The target is a phosphoesterase from Tissierellia bacterium.

Target sequence: MTRIFVFSDSHGQLDKLTELVPTLGADYLIHCGDFAHDLTGSNVYHVRGNCDPWSKAPSEILLTIENKKILIVHGHRQHVKSGLLSLAYYAKQKQVDVVLFGHTHKPVAVEDDDLLLLNPGSISLPPPSQPASYLELTIDGDQMDFQFHYLEESTHNPE

Starting minibinder sequence: HEAMRIAYRIFREVASQYLSDDQQDDLAGKFMEYAWEYLQVTGKESLSEADQRDMRELVERMALSWRRERSEEALERIFREFLAAR

Predicted complex (target, then binder):
Amino acid sequence: MTRIFVFSDSHGQLDKLTELVPTLGADYLIHCGDFAHDLTGSNVYHVRGNCDPWSKAPSEILLTIENKKILIVHGHRQHVKSGLLSLAYYAKQKQVDVVLFGHTHKPVAVEDDDLLLLNPGSISLPPPSQPASYLELTIDGDQMDFQFHYLEESTHNPE
Amino acid sequence: HEAMRIAYRIFREVASQYLSDDQQDDLAGKFMEYAWEYLQVTGKESLSEADQRDMRELVERMALSWRRERSEEALERIFREFLAAR
Repeated sequence: MTRIFVFSDSHGQLDKLTELVPTLGADYLIHCGDFAHDLTGSNVYHVRGNCDPWSKAPSEILLTIENKKILIVHGHRQHVKSGLLSLAYYAKQKQVDVVLFGHTHKPVAVEDDDLLLLNPGSISLPPPSQPASYLELTIDGDQMDFQFHYLEESTHNPE
Repeated sequence: HEAMRIAYRIFREVASQYLSDDQQDDLAGKFMEYAWEYLQVTGKESLSEADQRDMRELVERMALSWRRERSEEALERIFREFLAAR
């Protein structure tokens, strides 16, 4: 069983990643872009987002882990803010089982035929009505499962 | 890259005063390319307090221009004037 933790759109806010990542026991870590280098290590895969002009990270990565093929993109070039049709079409041409993407800062899980489209959300800058989030992906041979993790924000103004 | 983290923070702080979320999203990547070019052209590895004040003015000018006309040519002109003043 391979445990993968997926992050995106950290935008230079390292505190949460620095605190969290050492506790995960991850086999692999993935960053879907926008300050892709906020996540570092020998077991890290990251792609360049639209806010990463200094980055030498690739614009996409194709991985095979156990029996699953994974496409990683940021999503801005696939216009994911306008819907997932272009991304789904692109991922199907690559014949992958799952595509991991970011850009929208929204956690997403959509199944389209045999393709799974997953966005971890933003670890740092969630939409106004949502907590920060990341994704756990587990692969065990032909079985693939995912779980969203939401970070609770502490506040001294409870209502 | 600390200077780029600071540049992004400045962008968000200033642009949010003038732009909708969608307009900020459109401009963010373009601004980050200009911020990176600024560091490359000037040879700076960090942003001083004076650099940060100047960059806030740059973001303000770009945000207002983008809200008004959404012109990449206008952004380029604003940035070149900013560089020439340095």

Every structure and binding effect described here is a computational prediction, not a measurement.

## Candidate 1: position 8

With serine in place of the binder's Tyr8, the design ranks far lower than the starting sequence, which serves as the baseline. Tyr8, on helix 1, hydrogen-bonds to the target's His11 and lies against His11, Phe35 and Leu125. The serine version yields no reliable model of the complex. Serine keeps a hydroxyl, but is probably too short to replace either the ring's packing or its hydrogen bond.

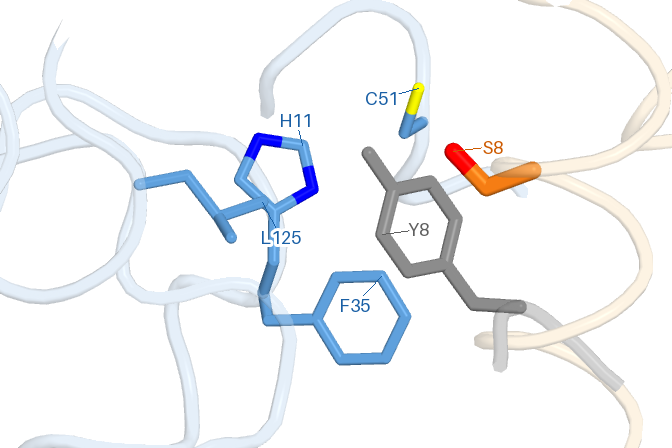
Serine (orange) in place of Tyr8 (gray), with the target's His11, Phe35, Cys51 and Leu125 in blue. Here and below, any dashes link polar atoms that lie close in one sampled model; the discussion ignores those that don't recur across predictions.

## Candidate 2: position 29

Aspartate in place of Gly29, on helix 2, is predicted to destabilize the complex. The glycine only grazes the target's Asn50 and Cys51. Aspartate rests against Asn50, and the binder's Arg5 gains contact with target Leu14. These added contacts do not explain the loss, though partly burying a charge may be costly. Gly29 stays.

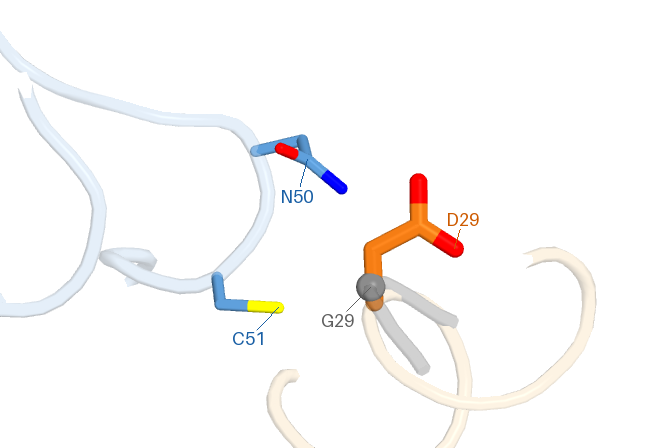
Aspartate in place of Gly29, beside the target's Asn50 and Cys51.

## Candidate 3: positions 5 and 32

This candidate has glutamine in place of Arg5 and asparagine in place of Met32, and predicted affinity falls sharply. In the baseline, Arg5 forms a salt bridge with the target's Asp38 and leans on Phe35, while Met32 nestles among target Phe35, Cys51, Pro53 and Trp54. The mutant cannot be placed on the target with confidence and is dropped. A short polar amide seems a poor match for that nonpolar patch, but the effects of the two mutations are not separated.

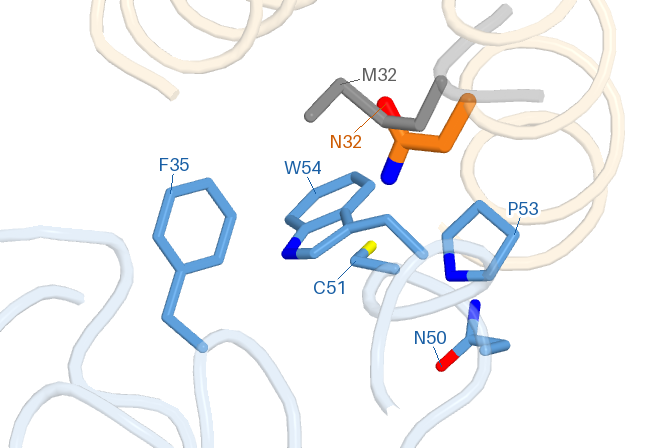
Asparagine in place of Met32, with the target's Phe35, Cys51, Pro53 and Trp54.

## Candidate 4: position 12

With tryptophan in place of Arg12, on helix 1, computed binding goes down. Arginine lies against the target's Leu125, whereas tryptophan hardly reaches it. A flexible chain may settle against this leucine more easily than a rigid indole, despite the ring's greater hydrophobicity. The baseline keeps Arg12.

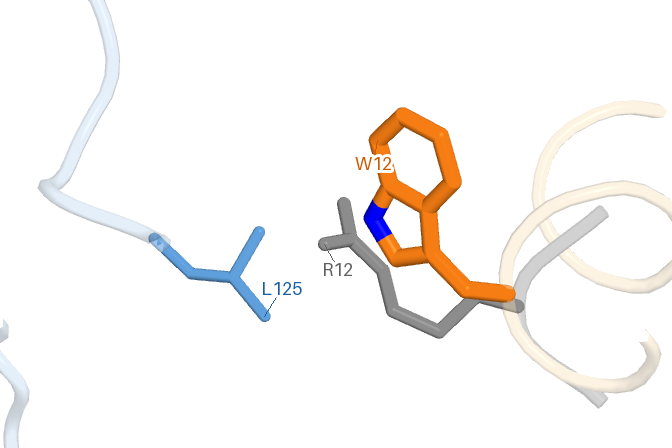
Tryptophan in place of Arg12, near the target's Leu125.

## Candidate 5: positions 49 and 86

Proline in place of Glu49 and glutamine in place of Arg86 leave the ranking essentially unchanged. Position 49 is on helix 3 and position 86 ends the chain, and neither holds a lasting contact with the target before or after. The binder's Asp25 gains packing against target Lys81, to no evident benefit. Neither mutation is carried forward.

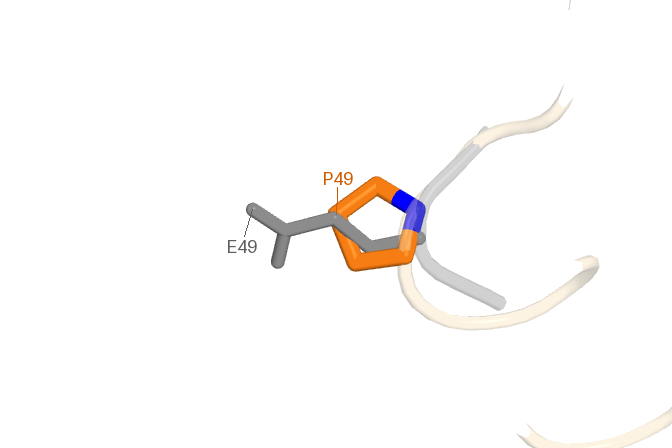
Proline in place of Glu49, with no target residue near enough to show.

## Candidate 6: position 5

With threonine in place of Arg5, predicted affinity holds about level. The salt bridge to the target's Asp38 and the contact with Phe35 disappear. Instead, threonine sits against target Gly12, and the binder's Asp25 adds packing with target Lys81. The salt bridge therefore looks replaceable, perhaps because the new contacts compensate. The baseline retains Arg5.

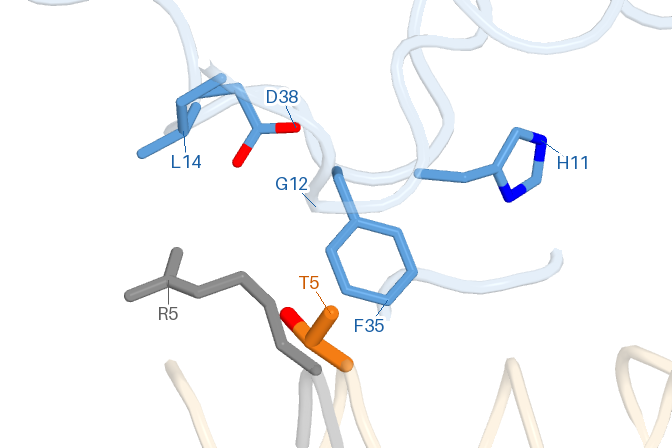
Threonine in place of Arg5, with the target's Gly12, Phe35 and Asp38.

## Candidate 7: position 5

Asparagine in place of Arg5 ranks lower and is set aside. It preserves contact with the target's Phe35 but gives up the salt bridge to Asp38. Threonine loses that bridge without penalty, so charge alone is an unlikely explanation. The difference may be that asparagine gains nothing in return, such as threonine's contact with target Gly12.

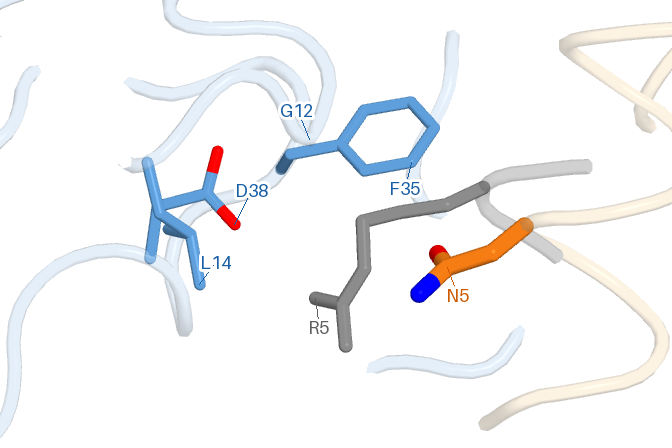
Asparagine in place of Arg5, with the target's Gly12, Leu14, Phe35 and Asp38.

## Candidate 8: positions 16 and 25

Glycine in place of Ser16, together with histidine in place of Asp25, is predicted to stabilize the complex. Position 16, on helix 1, has no persistent target contact in either form. On helix 2, Asp25 offers only a salt bridge to the target's Lys81. His25 hydrogen-bonds to that lysine and to the backbone of target His103, and fits against Lys81, His103 and His105. Meanwhile, the binder's Asp26 takes over the salt bridge.

An imidazole ring can both pack and hydrogen-bond, which makes His25 the likelier source of the gain, although it is not tested alone. Both mutations enter the baseline.

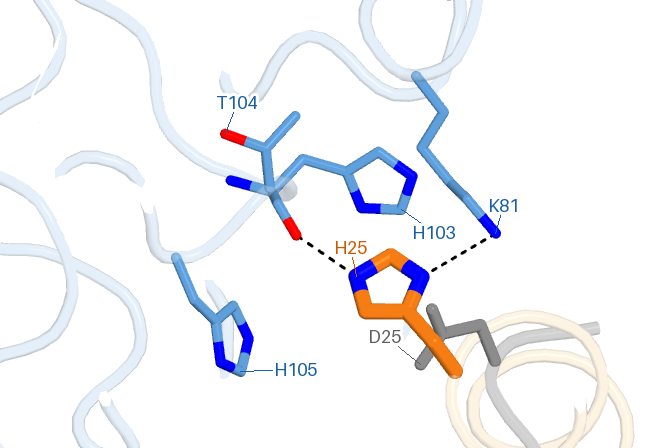
Histidine in place of Asp25, with the target's Lys81, His103, Thr104 and His105.

## Candidate 9: positions 25 and 36

With aspartate back in place of His25 and phenylalanine in place of Trp36, computed binding goes down steeply. Asp25 pairs with the target's Lys81 again, but the contacts with target His103 and His105 vanish, as does the salt bridge from the binder's Asp26. Phe36, like the tryptophan, lies against target Pro53 and Trp54. The visible losses center on position 25, though the smaller ring at 36 may also matter. The baseline stands.

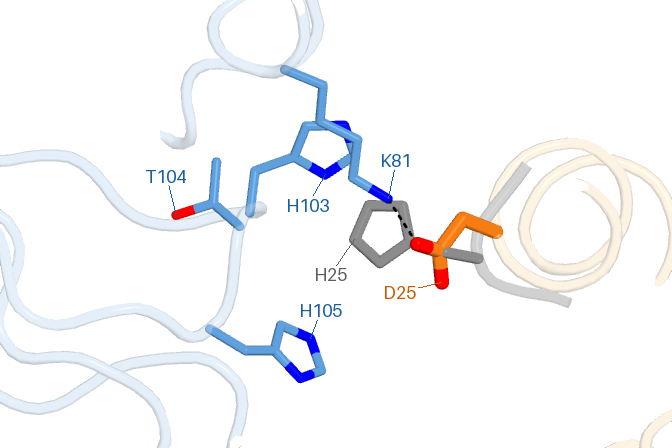
Aspartate in place of His25, with the target's Lys81, His103 and His105.

## Candidate 10: positions 5 and 33

Lysine in place of Arg5, combined with phenylalanine in place of Glu33, ranks much lower. In this baseline, Arg5 touches the target's Gly12 and Phe35 and pairs with Asp38. Lysine keeps the packing but, despite its positive charge, not the salt bridge. Position 33, on helix 2, only skims target Pro53 with either side chain. Given the tolerance for threonine at position 5, these contacts do not fully explain so large a drop. Neither mutation is kept.

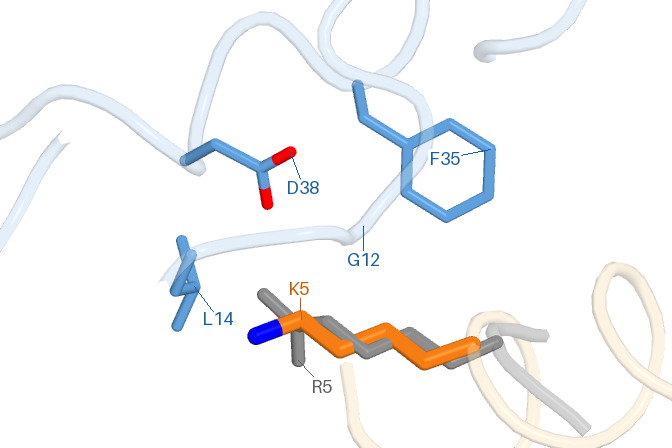
Lysine in place of Arg5, with the target's Gly12, Phe35 and Asp38.

## Candidate 11: positions 4 and 12

Here helix 1 carries phenylalanine in place of Met4 and isoleucine in place of Arg12, and predicted affinity falls a long way. Phe4 meets the target's Trp54 as methionine does, but the binder's His1 loses its hold on that tryptophan. Ile12 makes no lasting contact with target Leu125. New contacts from binder Arg5 to target Leu14 and from binder Glu33 to target Pro53 do not make up the difference. Either mutation could be responsible, and both are discarded.

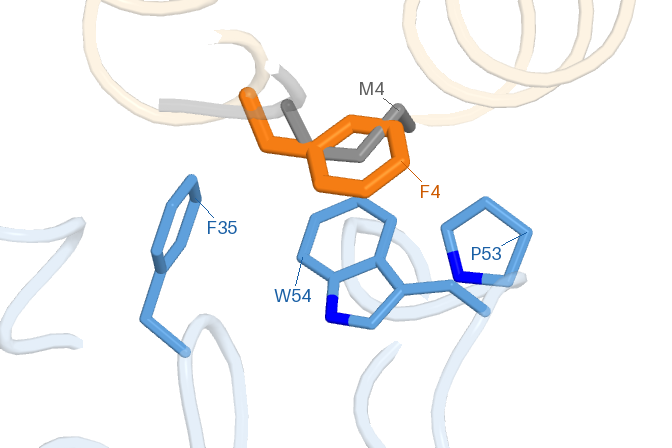
Phenylalanine in place of Met4, with the target's Phe35, Pro53 and Trp54.

## Candidate 12: positions 21 and 25

Glutamate in place of Asp21 and asparagine in place of His25 are together predicted to destabilize the complex. The longer Glu21 reaches the target's Pro128, which aspartate only brushes. Asn25, however, has just faint contact with target Lys81 and His105 and lacks the histidine's hydrogen bonds. That loss probably outweighs the added packing, and the baseline is unchanged.

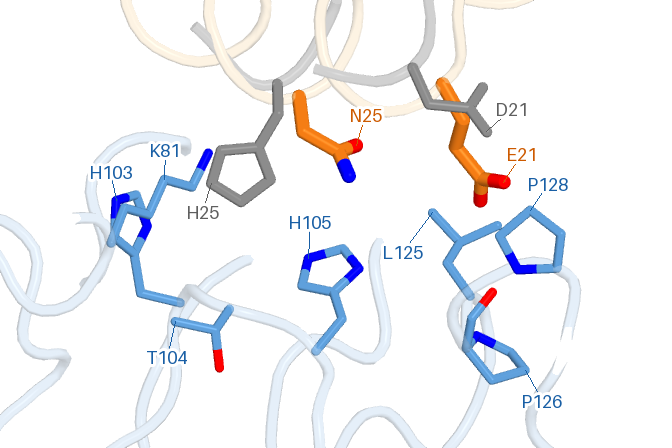
Asparagine in place of His25 and glutamate in place of Asp21, with the target's Lys81, His103, His105 and Pro128.

## Candidate 13: position 26

Tryptophan in place of Asp26 sends computed binding far down. The salt bridge to the target's Lys81 is gone, and the indole finds no steady partner. The neighboring His25 on the binder also loses its packing and backbone hydrogen bond with target His103. This suggests that Asp26 both complements the lysine's charge and helps keep His25 in position. Asp26 stays.

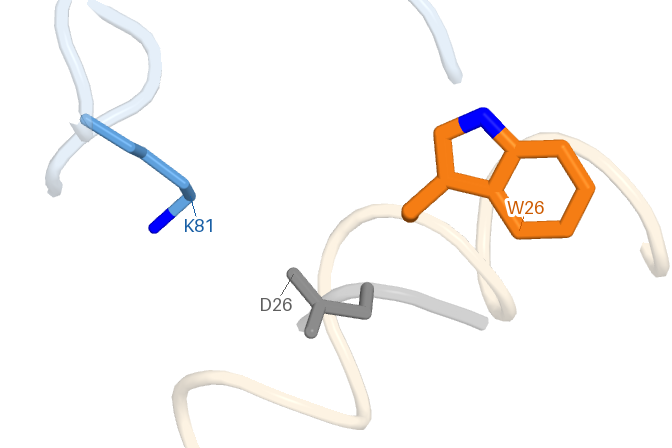
Tryptophan in place of Asp26, near the target's Lys81.

## Candidate 14: position 21

With tyrosine in place of Asp21, on helix 2, predicted affinity rises. Where aspartate scarcely meets the target's Pro128, tyrosine lies along Pro126, Pro127 and Pro128 and hydrogen-bonds to target His105 and the backbone of Leu125. Aromatic rings pair well with proline rings, and the hydroxyl can anchor the far end of the side chain. These gains appear to outweigh the lost contact between binder Tyr8 and target Leu125. Tyr21 joins the baseline.

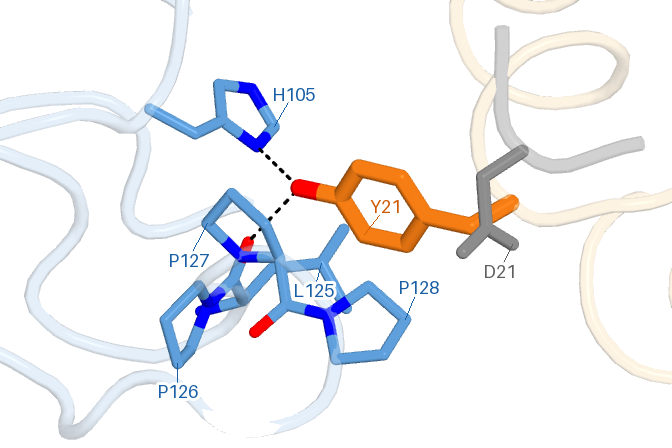
Tyrosine in place of Asp21, with the target's His105, Leu125, Pro126, Pro127 and Pro128.

## Candidate 15: positions 5 and 32

A design with tyrosine in place of Arg5 and valine in place of Met32 ranks lower. Tyr5 trades the salt bridge with the target's Asp38 for a hydrogen bond and rests against Gly12, Phe35 and Asp38. Val32 still touches target Cys51 and Pro53 but falls short of Phe35 and Trp54. Reduced coverage of that patch is a plausible cause, though the tyrosine may contribute too. Neither is adopted.

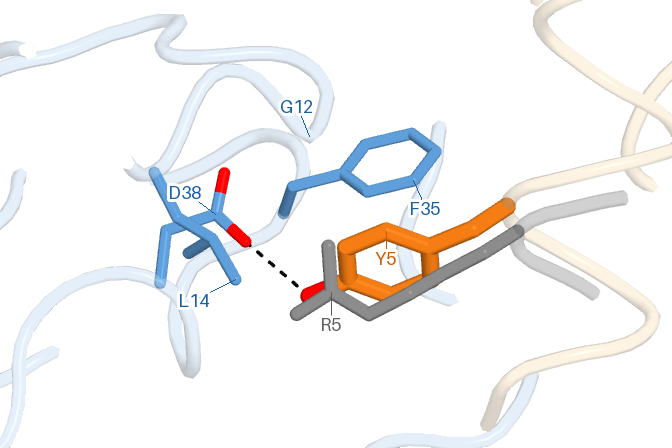
Tyrosine in place of Arg5, with the target's Gly12, Leu14, Phe35 and Asp38.

## Candidate 16: position 29

Proline in place of Gly29 leaves computed binding about where it is. Proline makes fuller contact than glycine with the target's Asn50 and Cys51, and unlike aspartate it brings no charge. Its tendency to strain a helix may cancel any benefit from the packing. The baseline keeps glycine.

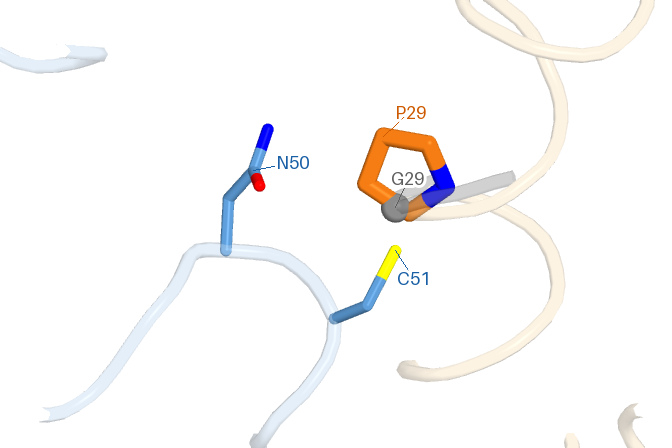
Proline in place of Gly29, beside the target's Asn50 and Cys51.

## The final design

The best design overall is candidate 14, which carries glycine in place of Ser16, tyrosine in place of Asp21 and histidine in place of Asp25. It ranks far higher than the starting design, and its interface is predicted with confidence.

Final sequence: HEAMRIAYRIFREVAGQYLSYDQQHDLAGKFMEYAWEYLQVTGKESLSEADQRDMRELVERMALSWRRERSEEALERIFREFLAAR

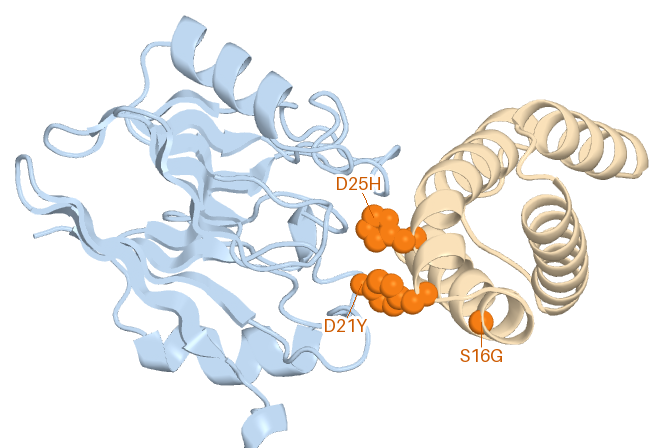
The final complex, with the target in pale blue, the binder in pale orange and the side chains that differ from the start as orange spheres.

## What this target wants from a binder

On helix 2, the predictions favor rings that combine packing with hydrogen bonds: tyrosine at 21 for the target's His105 and Leu125–Pro128 loop, and histidine at 25 for its Lys81, His103 and His105. Aspartate at 26 supplies the charge partner for Lys81. Further along, the favored designs keep a long nonpolar methionine at 32 across target Phe35, Cys51, Pro53 and Trp54, with tryptophan at 36 alongside, although both positions are changed only in paired mutations.

On helix 1, the predictions favor tyrosine at 8 against target His11 and Phe35, and a flexible arginine at 12 against Leu125, while the binder's His1 and Met4 cover target Trp54. Position 5 does about equally well with arginine paired to target Asp38 or threonine against Gly12.

The models argue against shrinking Tyr8 to serine, putting tryptophan at 12 or 26, and using asparagine at 5 or aspartate at 29. Designs with short polar side chains at 25 or 32 also fare poorly. Extra contact alone does not reliably raise predicted affinity: the gains come in designs where packing and hydrogen bonds are added together.